The target is a putative anti-sigma-B factor antagonist from Legionella.

Target sequence: MKINAFKPSSEMTFSTVQVDRERLVKYVRETTGDVIKLDLSEVTHCDSAGLALLIEAKRLSTQRSKVCQVEDMPKAVHALAEFCGVDGILNKNEINPM

Starting antibody Fv, numbered sequentially along each chain: VH: EVKLVESGEGLVKPGGSLKLSCAASGFTGGNNLMSWVRQTPEKRLDWVAYIMVSLGLTYYADTVKGRFTISRDNARNTLYLQMSSLKSEDTAMYYCTRIKEPREGPFLGVWGTGTTVTVSS VL: DIVMTQSQKFMSTSVGDRVSVTCKASQNINNYLAWYQQKSGQSPKVVIYSASSRVSGVPDRFTGSGSGTDFTLTISNVQSEDLAEYFCHQSYNGKATFGGGTKLEIK

Co-folded model of the target and the binder:
């Protein structure tokens, strides 16, 4: 059984996020396992719209009782998340939201 | 290019309330991070609050947390700062800003013209 | 909180000179630093972002340098219109903080 990860566009920005959101919603809906994996290894630029997509991925996964795991987060994405005050949300890999 | 114009200036007593507005004109697509920054009479710049518009997520400086509320009316392209329990140290020129987000990191790329809040007894 | 220190509150210079405004962070902020110029009666405007990137339309006599904790804004061939207060600002985290400002006087 192959575990597929969702890979967003290399630029997670205002200009790309709507297309990636449609792909994300489909991926979450069609995944049958308990884990939603977001593979950020190819991301070269992320703005706050891209961060919102990651947060939405966590929310959509929680709505389906699944764990969302973010993998290979670039340092620049982590820095933007700290700037925006959402790093705690993005660093948790658990179903236990508060 | 986006232009930002604040309004709602006022003289209020300590403990009073005031609501500031920031009207955005021009194309507002991609304006996902907006903030309020204030400049005291001593010219010190203090960050006050920001909003991530797409998710309605807000973050506040410790000095204003619980007293100020940042919000946005998307239909009117207007950013607000609702201030309550005002203190003399809240006296400042208030600027709204748009945060630009290039690959190299975020910065306060667009500043409004400013609006004055004076809190004195 | 990350404290941003501009040790010189006032600096005096002459047209044509070279002046350097310094800013020190209390911890490593990589290159997440911007410089803002504020002329009397105006709102601040950004001149340098990400420590060394010049905003479009800013004269090339403005240069930013440094990383980590020590940052410098250098104005070469100073002009009378450069009379302003200059602030550094860190965007490393969400409790974004400004330096205290350096007022440049042209004699």
């Amino acid at each position: 059984m192959k575990i597929n990860a969702f890979k967003p566009s290399s630029e997670m920005t205002f200009s790309t996020v709507q297309v990636d959101r449609e792909r994300l919603v489909k991926y979450v809906r069609e995944t049958t396992g308990d884990v939603i994996k977001l593979d950020l290894s190819e991301v070269t630029h992320c703005d706050s719209a891209g961060l919102a997509l990651l947060i939405e991925a966590k929310r959509l996964s929680t709505q389906r009782s699944k764990v969302c795991q973010v993998e290979d987060m670039p340092k620049a994405v982590h820095a933007l998340a700290e700037f925006c005050g959402v790093d705690g949300i993005l660093n948790k890999n658990e179903i236990n939201p508060m | 290019e986006v232009k930002l114009v604040e309004s709602g200036e006022g003289l209020v007593k300590p403990g009073g309330s005031l609501k500031l507005s920031c009207a955005a004109s021009g194309f507002t697509g991609g304006n996902n991070l907006m903030s309020w920054v204030r400049q005291t009479p001593e010219k010190r710049l203090d960050w006050v609050a920001y909003i991530m518009v797409s998710l309605g997520l807000t973050y506040y400086a410790d000095t204003v947390k619980g007293r100020f509320t940042i919000s946005r009316d998307n239909a009117r392209n207007t950013l607000y700062l609702q201030m309550s329990s005002l203190k003399s140290e809240d006296t400042a020129m208030y600027y709204c800003t748009r945060i630009k987000e290039p690959r190299e990191g975020p910065f306060l790329g667009v500043w409004g013209t400013g609006t004055t809040v004076t809190v004195s007894s | 909180d990350i404290v941003m220190t501009q040790s010189q509150k006032f600096m005096s210079t002459s047209v044509g000179d070279r002046v350097s405004v310094t800013c020190k962070a209390s911890q490593n902020i990589n290159n997440y630093l911007a410089w803002y110029q504020q002329k009397s009666g105006q709102s601040p405007k950004v001149v340098i972002y990400s420590a060394s990137s010049r905003v479009s339309g800013v004269p090339d006599r403005f240069t930013g340098s440094g990383s980590g904790t020590d940052f410098t804004l250098t104005i070469s061939n100073v002009q009378s219109e450069d009379l302003a207060e200059y602030f550094c600002h860190q965007s490393y985290n969400g409790k974004a903080t400004f330096g205290g400002g350096t007022k440049l006087e042209i004699k």

All structures and binding effects here were computed, and experiments might show otherwise.

Heavy-chain p.Met52Glu was predicted to weaken binding greatly. Met52, in CDR-H2, had rested against the target's Cys84, and with glutamate the complex could not be modelled reliably. A carboxylate is costly to strip of water and probably suited this nonpolar contact poorly.

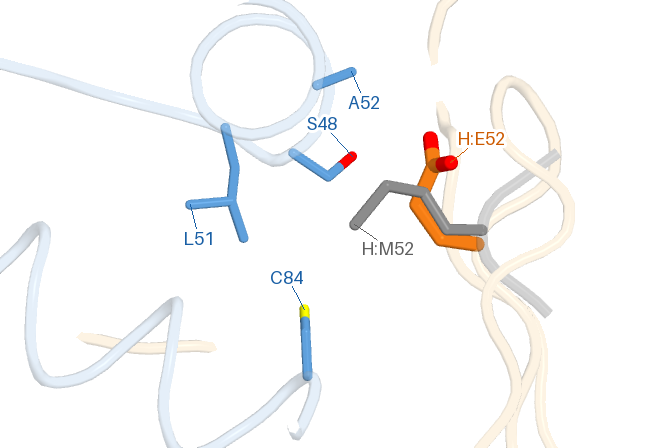
Heavy-chain p.Met52Glu near the target's Ser48, Leu51, Ala52 and Cys84, with the old side chain gray, the new one orange and target residues blue. Throughout, dashed lines are the polar contacts of just the one model drawn; the discussion ignores those that don't recur across predictions.

Heavy-chain p.Glu101Leu, in CDR-H3, was expected to give a much weaker binder. Glu101 had hydrogen-bonded to the side chain and backbone of the target's Ser48, despite lying near the like-charged Asp47. Leucine's side chain cannot make such bonds, and no dependable binding arrangement emerged. The bonds apparently outweighed the repulsion.

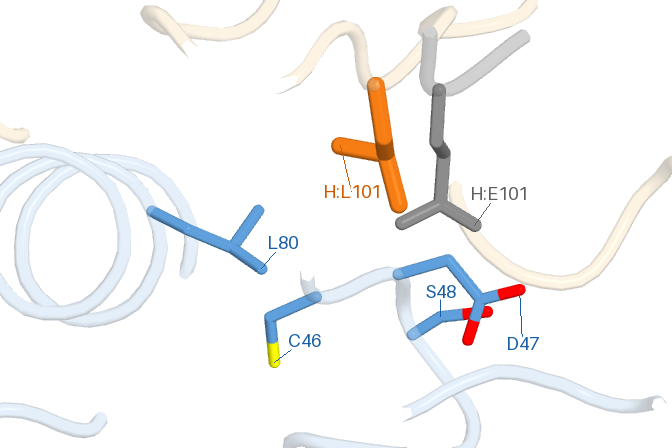
Heavy-chain p.Glu101Leu beside the target's Asp47 and Ser48.

Heavy-chain p.Asn32Gly and p.Leu55Ala together sharply reduced predicted binding. Asn32 in CDR-H1 had hydrogen-bonded to the target's Ser48, while Leu55 in CDR-H2 had covered its Ala52 and Ile55. Trimming both left the antibody's placement uncertain, and either loss could have been responsible.

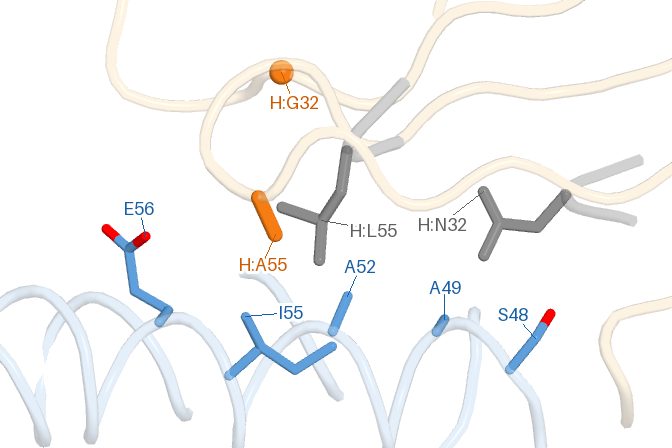
Heavy-chain p.Asn32Gly and p.Leu55Ala with the target's Ser48, Ala52 and Ile55.

Light-chain p.Asn93Gly, in CDR-L3, was predicted to strengthen binding. Asparagine had only grazed the target's Glu82 and Phe83, and glycine still brushed Phe83. The new contacts lay elsewhere: heavy-chain Tyr59 met the target's Cys84, and light-chain Tyr92 its Ala79. Glycine's flexibility may have let the loop settle. This variant became the working design.

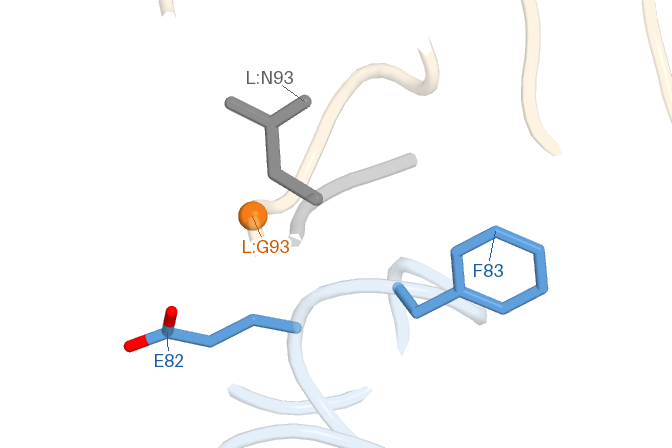
Light-chain p.Asn93Gly near the target's Glu82 and Phe83.

Heavy-chain p.Ile99Tyr with light-chain p.Gly94Asp was predicted to be very harmful. Ile99 had leaned on the target's Phe83, and Gly94 had skimmed Glu82 and Phe83. Neither replacement kept a stable contact, the antibody shifted, and heavy-chain Asn32 and Leu33 lost their packing on the target's Ser48. Tyrosine's bulk or aspartate's charge near Glu82 might have caused the displacement.

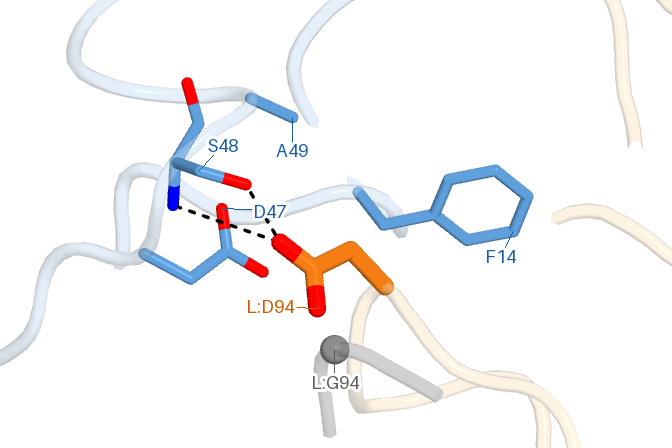
Light-chain p.Gly94Asp with the target's Phe14, Asp47, Ser48 and Ala49, the old binder laid onto the new pose.

Combining heavy-chain p.Leu33Phe with light-chain p.Tyr92Ala and p.Gly94Phe greatly reduced predicted binding. Leu33 had fitted against the target's Ser48 and Cys84, Tyr92 against Ala79, and Gly94 at the edge of Glu82 and Phe83. No reliable complex resulted. The added rings may have crowded the interface while alanine left a gap.

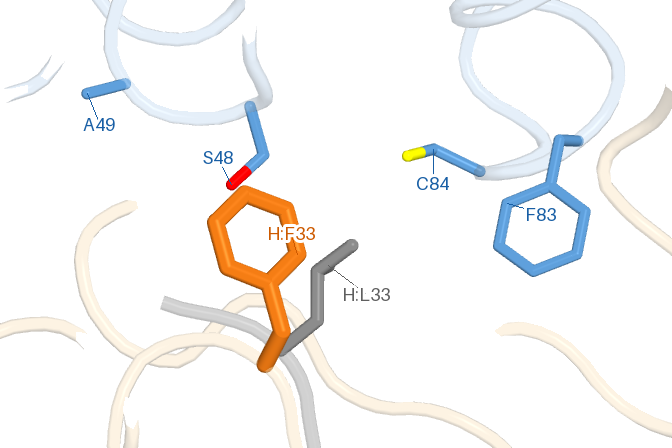
Heavy-chain p.Leu33Phe with the target's Ser48, Phe83 and Cys84, the variant laid onto the earlier design's pose.

Heavy-chain p.Arg103Pro, in CDR-H3, left predicted binding essentially unchanged. Proline kept arginine's packing on the target's His45 but gave up its salt bridge to Glu11. Elsewhere, contacts with the target's Phe14 and Leu51 appeared, while heavy-chain Tyr59 left Cys84 and light-chain Tyr92 left Ala79. The salt bridge thus seemed dispensable, but the swap was not kept.

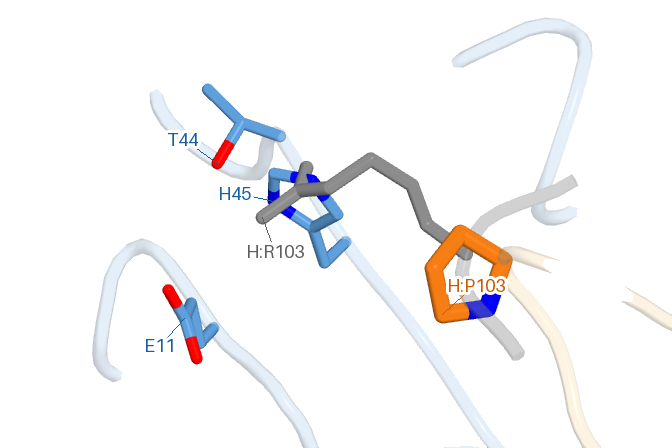
Heavy-chain p.Arg103Pro beside the target's Glu11 and His45.

Light-chain p.Tyr92Arg and p.Ala96Thr were predicted to be helpful as a pair. Arginine preserved the packing on the target's Ala79 and added a salt bridge to Glu82, while threonine, like alanine, only grazed Phe83. Charge pairing was a plausible explanation, though the swaps were not separated. Both entered the working design.

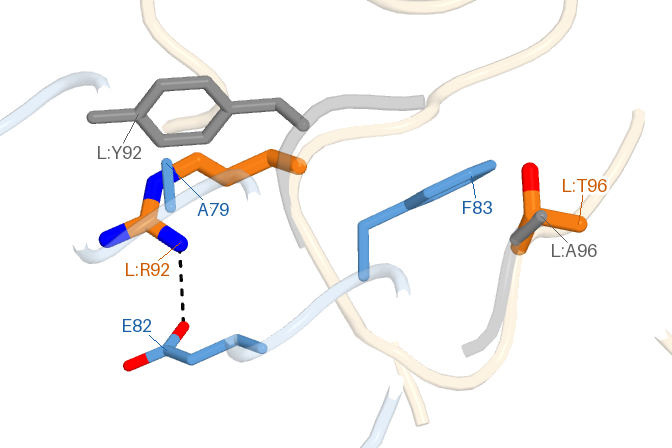
Light-chain p.Tyr92Arg and p.Ala96Thr with the target's Ala79, Glu82 and Phe83.

Heavy-chain p.Asn31Ser together with p.Met52Glu was expected to give a far weaker binder. Position 31 had no lasting target contact before or after. Glu52 abandoned methionine's contact with the target's Cys84 and hydrogen-bonded to Ser48, while heavy-chain Asn32 lost its packing on Ser48 and light-chain Arg92 its packing on Ala79. Given glutamate's earlier result alone, the new bond probably could not repay the lost nonpolar contact.

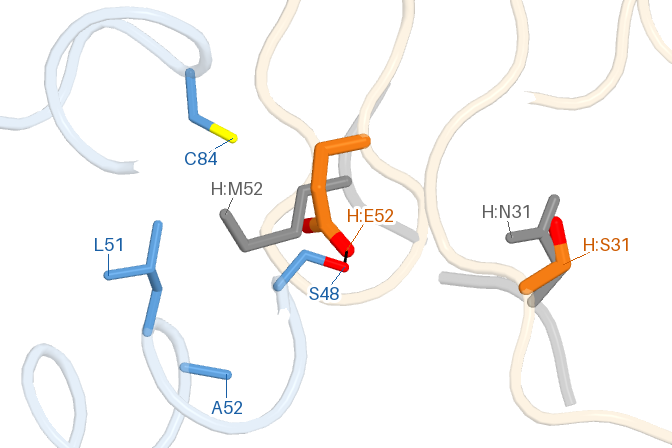
Heavy-chain p.Asn31Ser and p.Met52Glu with the target's Ser48 and Cys84.

Light-chain p.Ser91Glu was predicted to weaken binding severely. The small serine in CDR-L3 had sat against the target's Phe83, and glutamate yielded no trustworthy model of the complex. A longer, charged side chain probably found neither room nor a polar partner beside that ring.

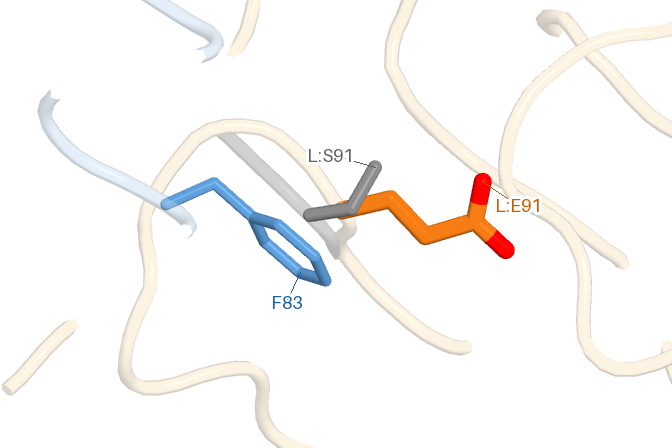
Light-chain p.Ser91Glu beside the target's Phe83, the variant laid onto the earlier design's pose.

With heavy-chain p.Pro106Phe and light-chain p.Arg92Ile, predicted binding fell steeply. Pro106 had packed against the target's Phe83, and Arg92 had engaged Ala79 and Glu82. The variant's position on the target was uncertain. Isoleucine cannot form a salt bridge, and phenylalanine may have overfilled proline's space or loosened CDR-H3.

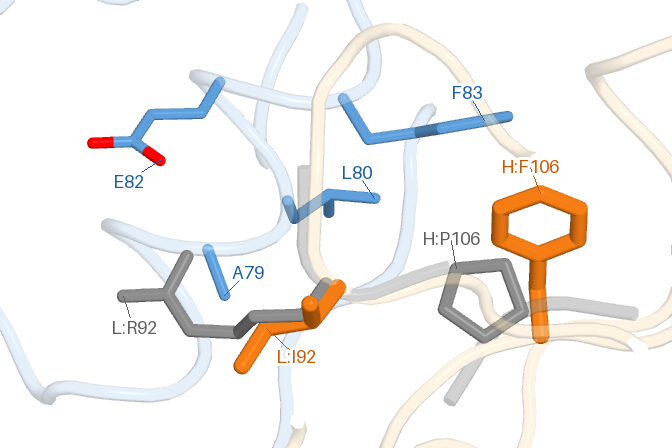
Heavy-chain p.Pro106Phe and light-chain p.Arg92Ile with the target's Ala79, Glu82 and Phe83.

Heavy-chain p.Arg103Tyr was predicted to be harmful. Tyrosine stayed against the target's His45 but lost the salt bridge to Glu11, and heavy-chain Tyr59 slipped off the target's Cys84. Proline had incurred the same losses without a penalty in an earlier design, so the contacts did not explain the difference.

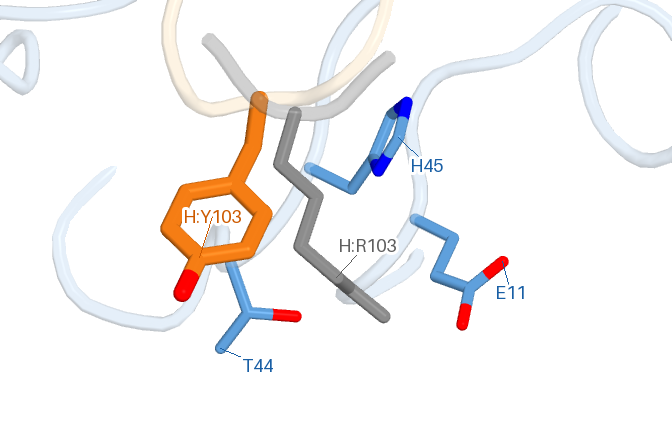
Heavy-chain p.Arg103Tyr near the target's Glu11 and His45.

Light-chain p.Arg92Glu was expected to produce a much weaker binder. The salt bridge to the target's Glu82 gave way to a close approach of negative charges, and the packing on Ala79 vanished, as did heavy-chain Tyr59's contact with Cys84. This single swap suggested that charge at position 92 mattered.

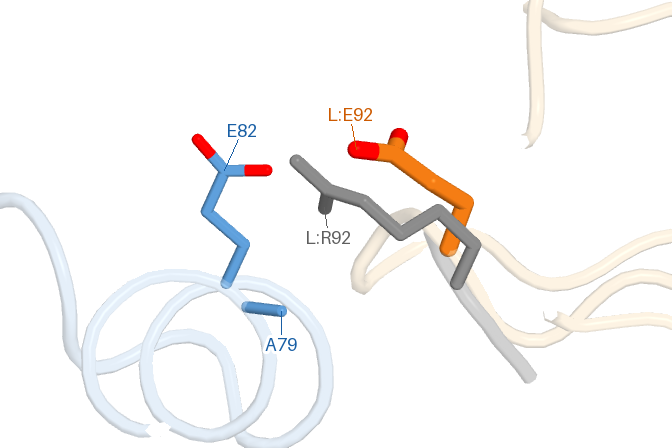
Light-chain p.Arg92Glu with the target's Ala79 and Glu82.

Heavy-chain p.Tyr59Phe with light-chain p.Gly93Lys was predicted to be harmless but no improvement. Phenylalanine retained tyrosine's packing on the target's Cys84 and Gly85, suggesting that the hydroxyl mattered little. Lysine turned a glancing contact into a salt bridge with the target's Glu82, perhaps redundant beside light-chain Arg92. Neither swap was retained.

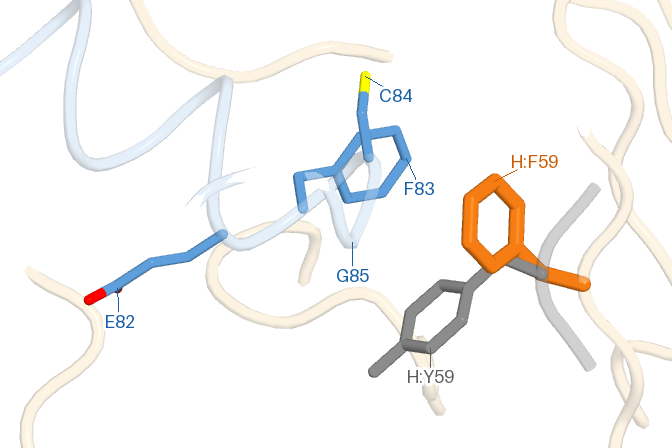
Heavy-chain p.Tyr59Phe with the target's Phe83, Cys84 and Gly85.

Heavy-chain p.Asn32Tyr plus light-chain p.Gly94Arg greatly reduced predicted binding. Tyr32 lay against the target's Phe14, giving up asparagine's hydrogen bond and packing with Ser48. Arg94, like glycine, merely brushed Glu82 and Phe83, and light-chain Arg92 lost the target's Ala79. New backbone hydrogen bonds at the target's Phe83 and Cys84 apparently did not compensate, though neither swap could be blamed alone.

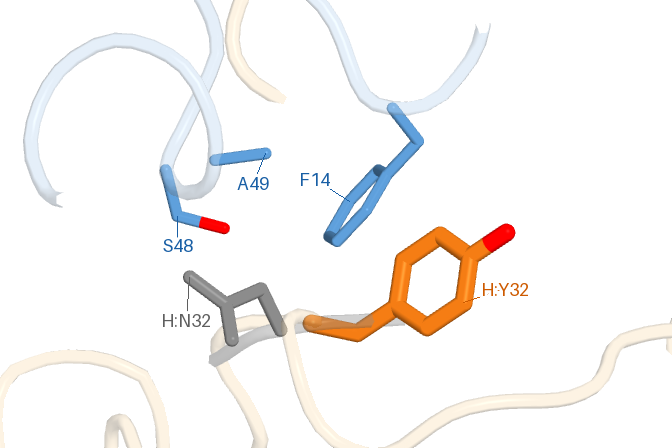
Heavy-chain p.Asn32Tyr beside the target's Phe14, Ser48 and Ala49.

Heavy-chain p.Tyr50Leu, p.Pro102Gln and p.Arg103His jointly improved predicted binding. In CDR-H2, Leu50 packed on the target's Phe83 and Cys84, where tyrosine had packed only on Phe83. Nearby, heavy-chain Met52 reached the target's Leu51 and Tyr59 its Phe83. Gln102 lost proline's faint contact with the target's His45, while His103 only grazed His45 and gave up the Glu11 salt bridge. Closer nonpolar packing may have driven the gain, but no swap was tested separately. All three joined the working design.

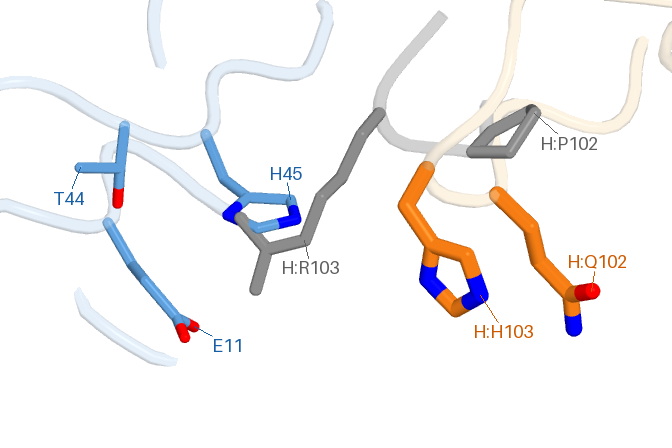
Heavy-chain p.Pro102Gln and p.Arg103His near the target's Glu11 and His45.

Heavy-chain p.Asn31Ser with p.Leu57Tyr was predicted to be very harmful. Serine lost asparagine's slight contact with the target's Phe14. Leu57 had skimmed the target's Ile55, Arg59 and Val86, whereas tyrosine packed on Val86 alone. These modest changes did not account for so large a drop, and the working design stood.

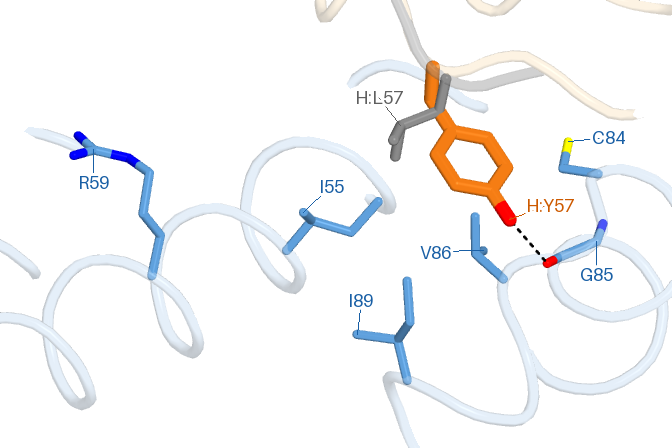
Heavy-chain p.Leu57Tyr with the target's Ile55, Arg59 and Val86.

The best design overall carried heavy-chain p.Tyr50Leu, p.Pro102Gln and p.Arg103His with light-chain p.Tyr92Arg, p.Asn93Gly and p.Ala96Thr. It was expected to be a far stronger binder than the starting antibody, and its interface was modelled with confidence.

Final sequence: VH: EVKLVESGEGLVKPGGSLKLSCAASGFTGGNNLMSWVRQTPEKRLDWVALIMVSLGLTYYADTVKGRFTISRDNARNTLYLQMSSLKSEDTAMYYCTRIKEQHEGPFLGVWGTGTTVTVSS VL: DIVMTQSQKFMSTSVGDRVSVTCKASQNINNYLAWYQQKSGQSPKVVIYSASSRVSGVPDRFTGSGSGTDFTLTISNVQSEDLAEYFCHQSRGGKTTFGGGTKLEIK

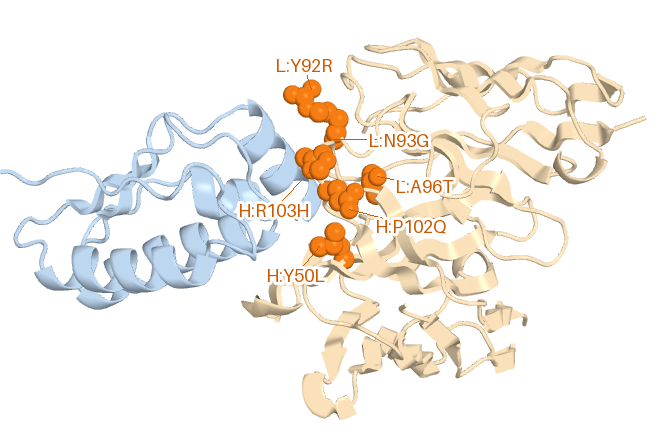
The whole final complex, with the target pale blue, the binder pale orange and side chains that differ from the start as orange spheres.

The predictions favored a close, largely nonpolar fit around the target's Phe83 and Cys84. Heavy-chain Leu33, Leu50, Met52, Tyr59, Ile99 and Pro106 supplied it, with small light-chain Ser91 and Thr96 against Phe83, while heavy-chain Leu55 covered the target's Ala52 and Ile55. At the target's Ser48, they favored hydrogen-bonding side chains, namely heavy-chain Asn32 and Glu101. At light-chain position 92 they favored arginine, which packed on the target's Ala79, although its salt bridge to Glu82 was not evident in the final model. Glycine suited light-chain position 93, and the salt bridge to the target's Glu11 appeared optional.

The predictions argued against glutamate at heavy-chain position 52 or light-chain positions 91 and 92, and against leucine in place of heavy-chain Glu101. They also discouraged aromatic rings at heavy-chain positions 32, 33, 57, 99 and 106 and any enlargement of light-chain Gly94, less firmly because those swaps were tried only in combination.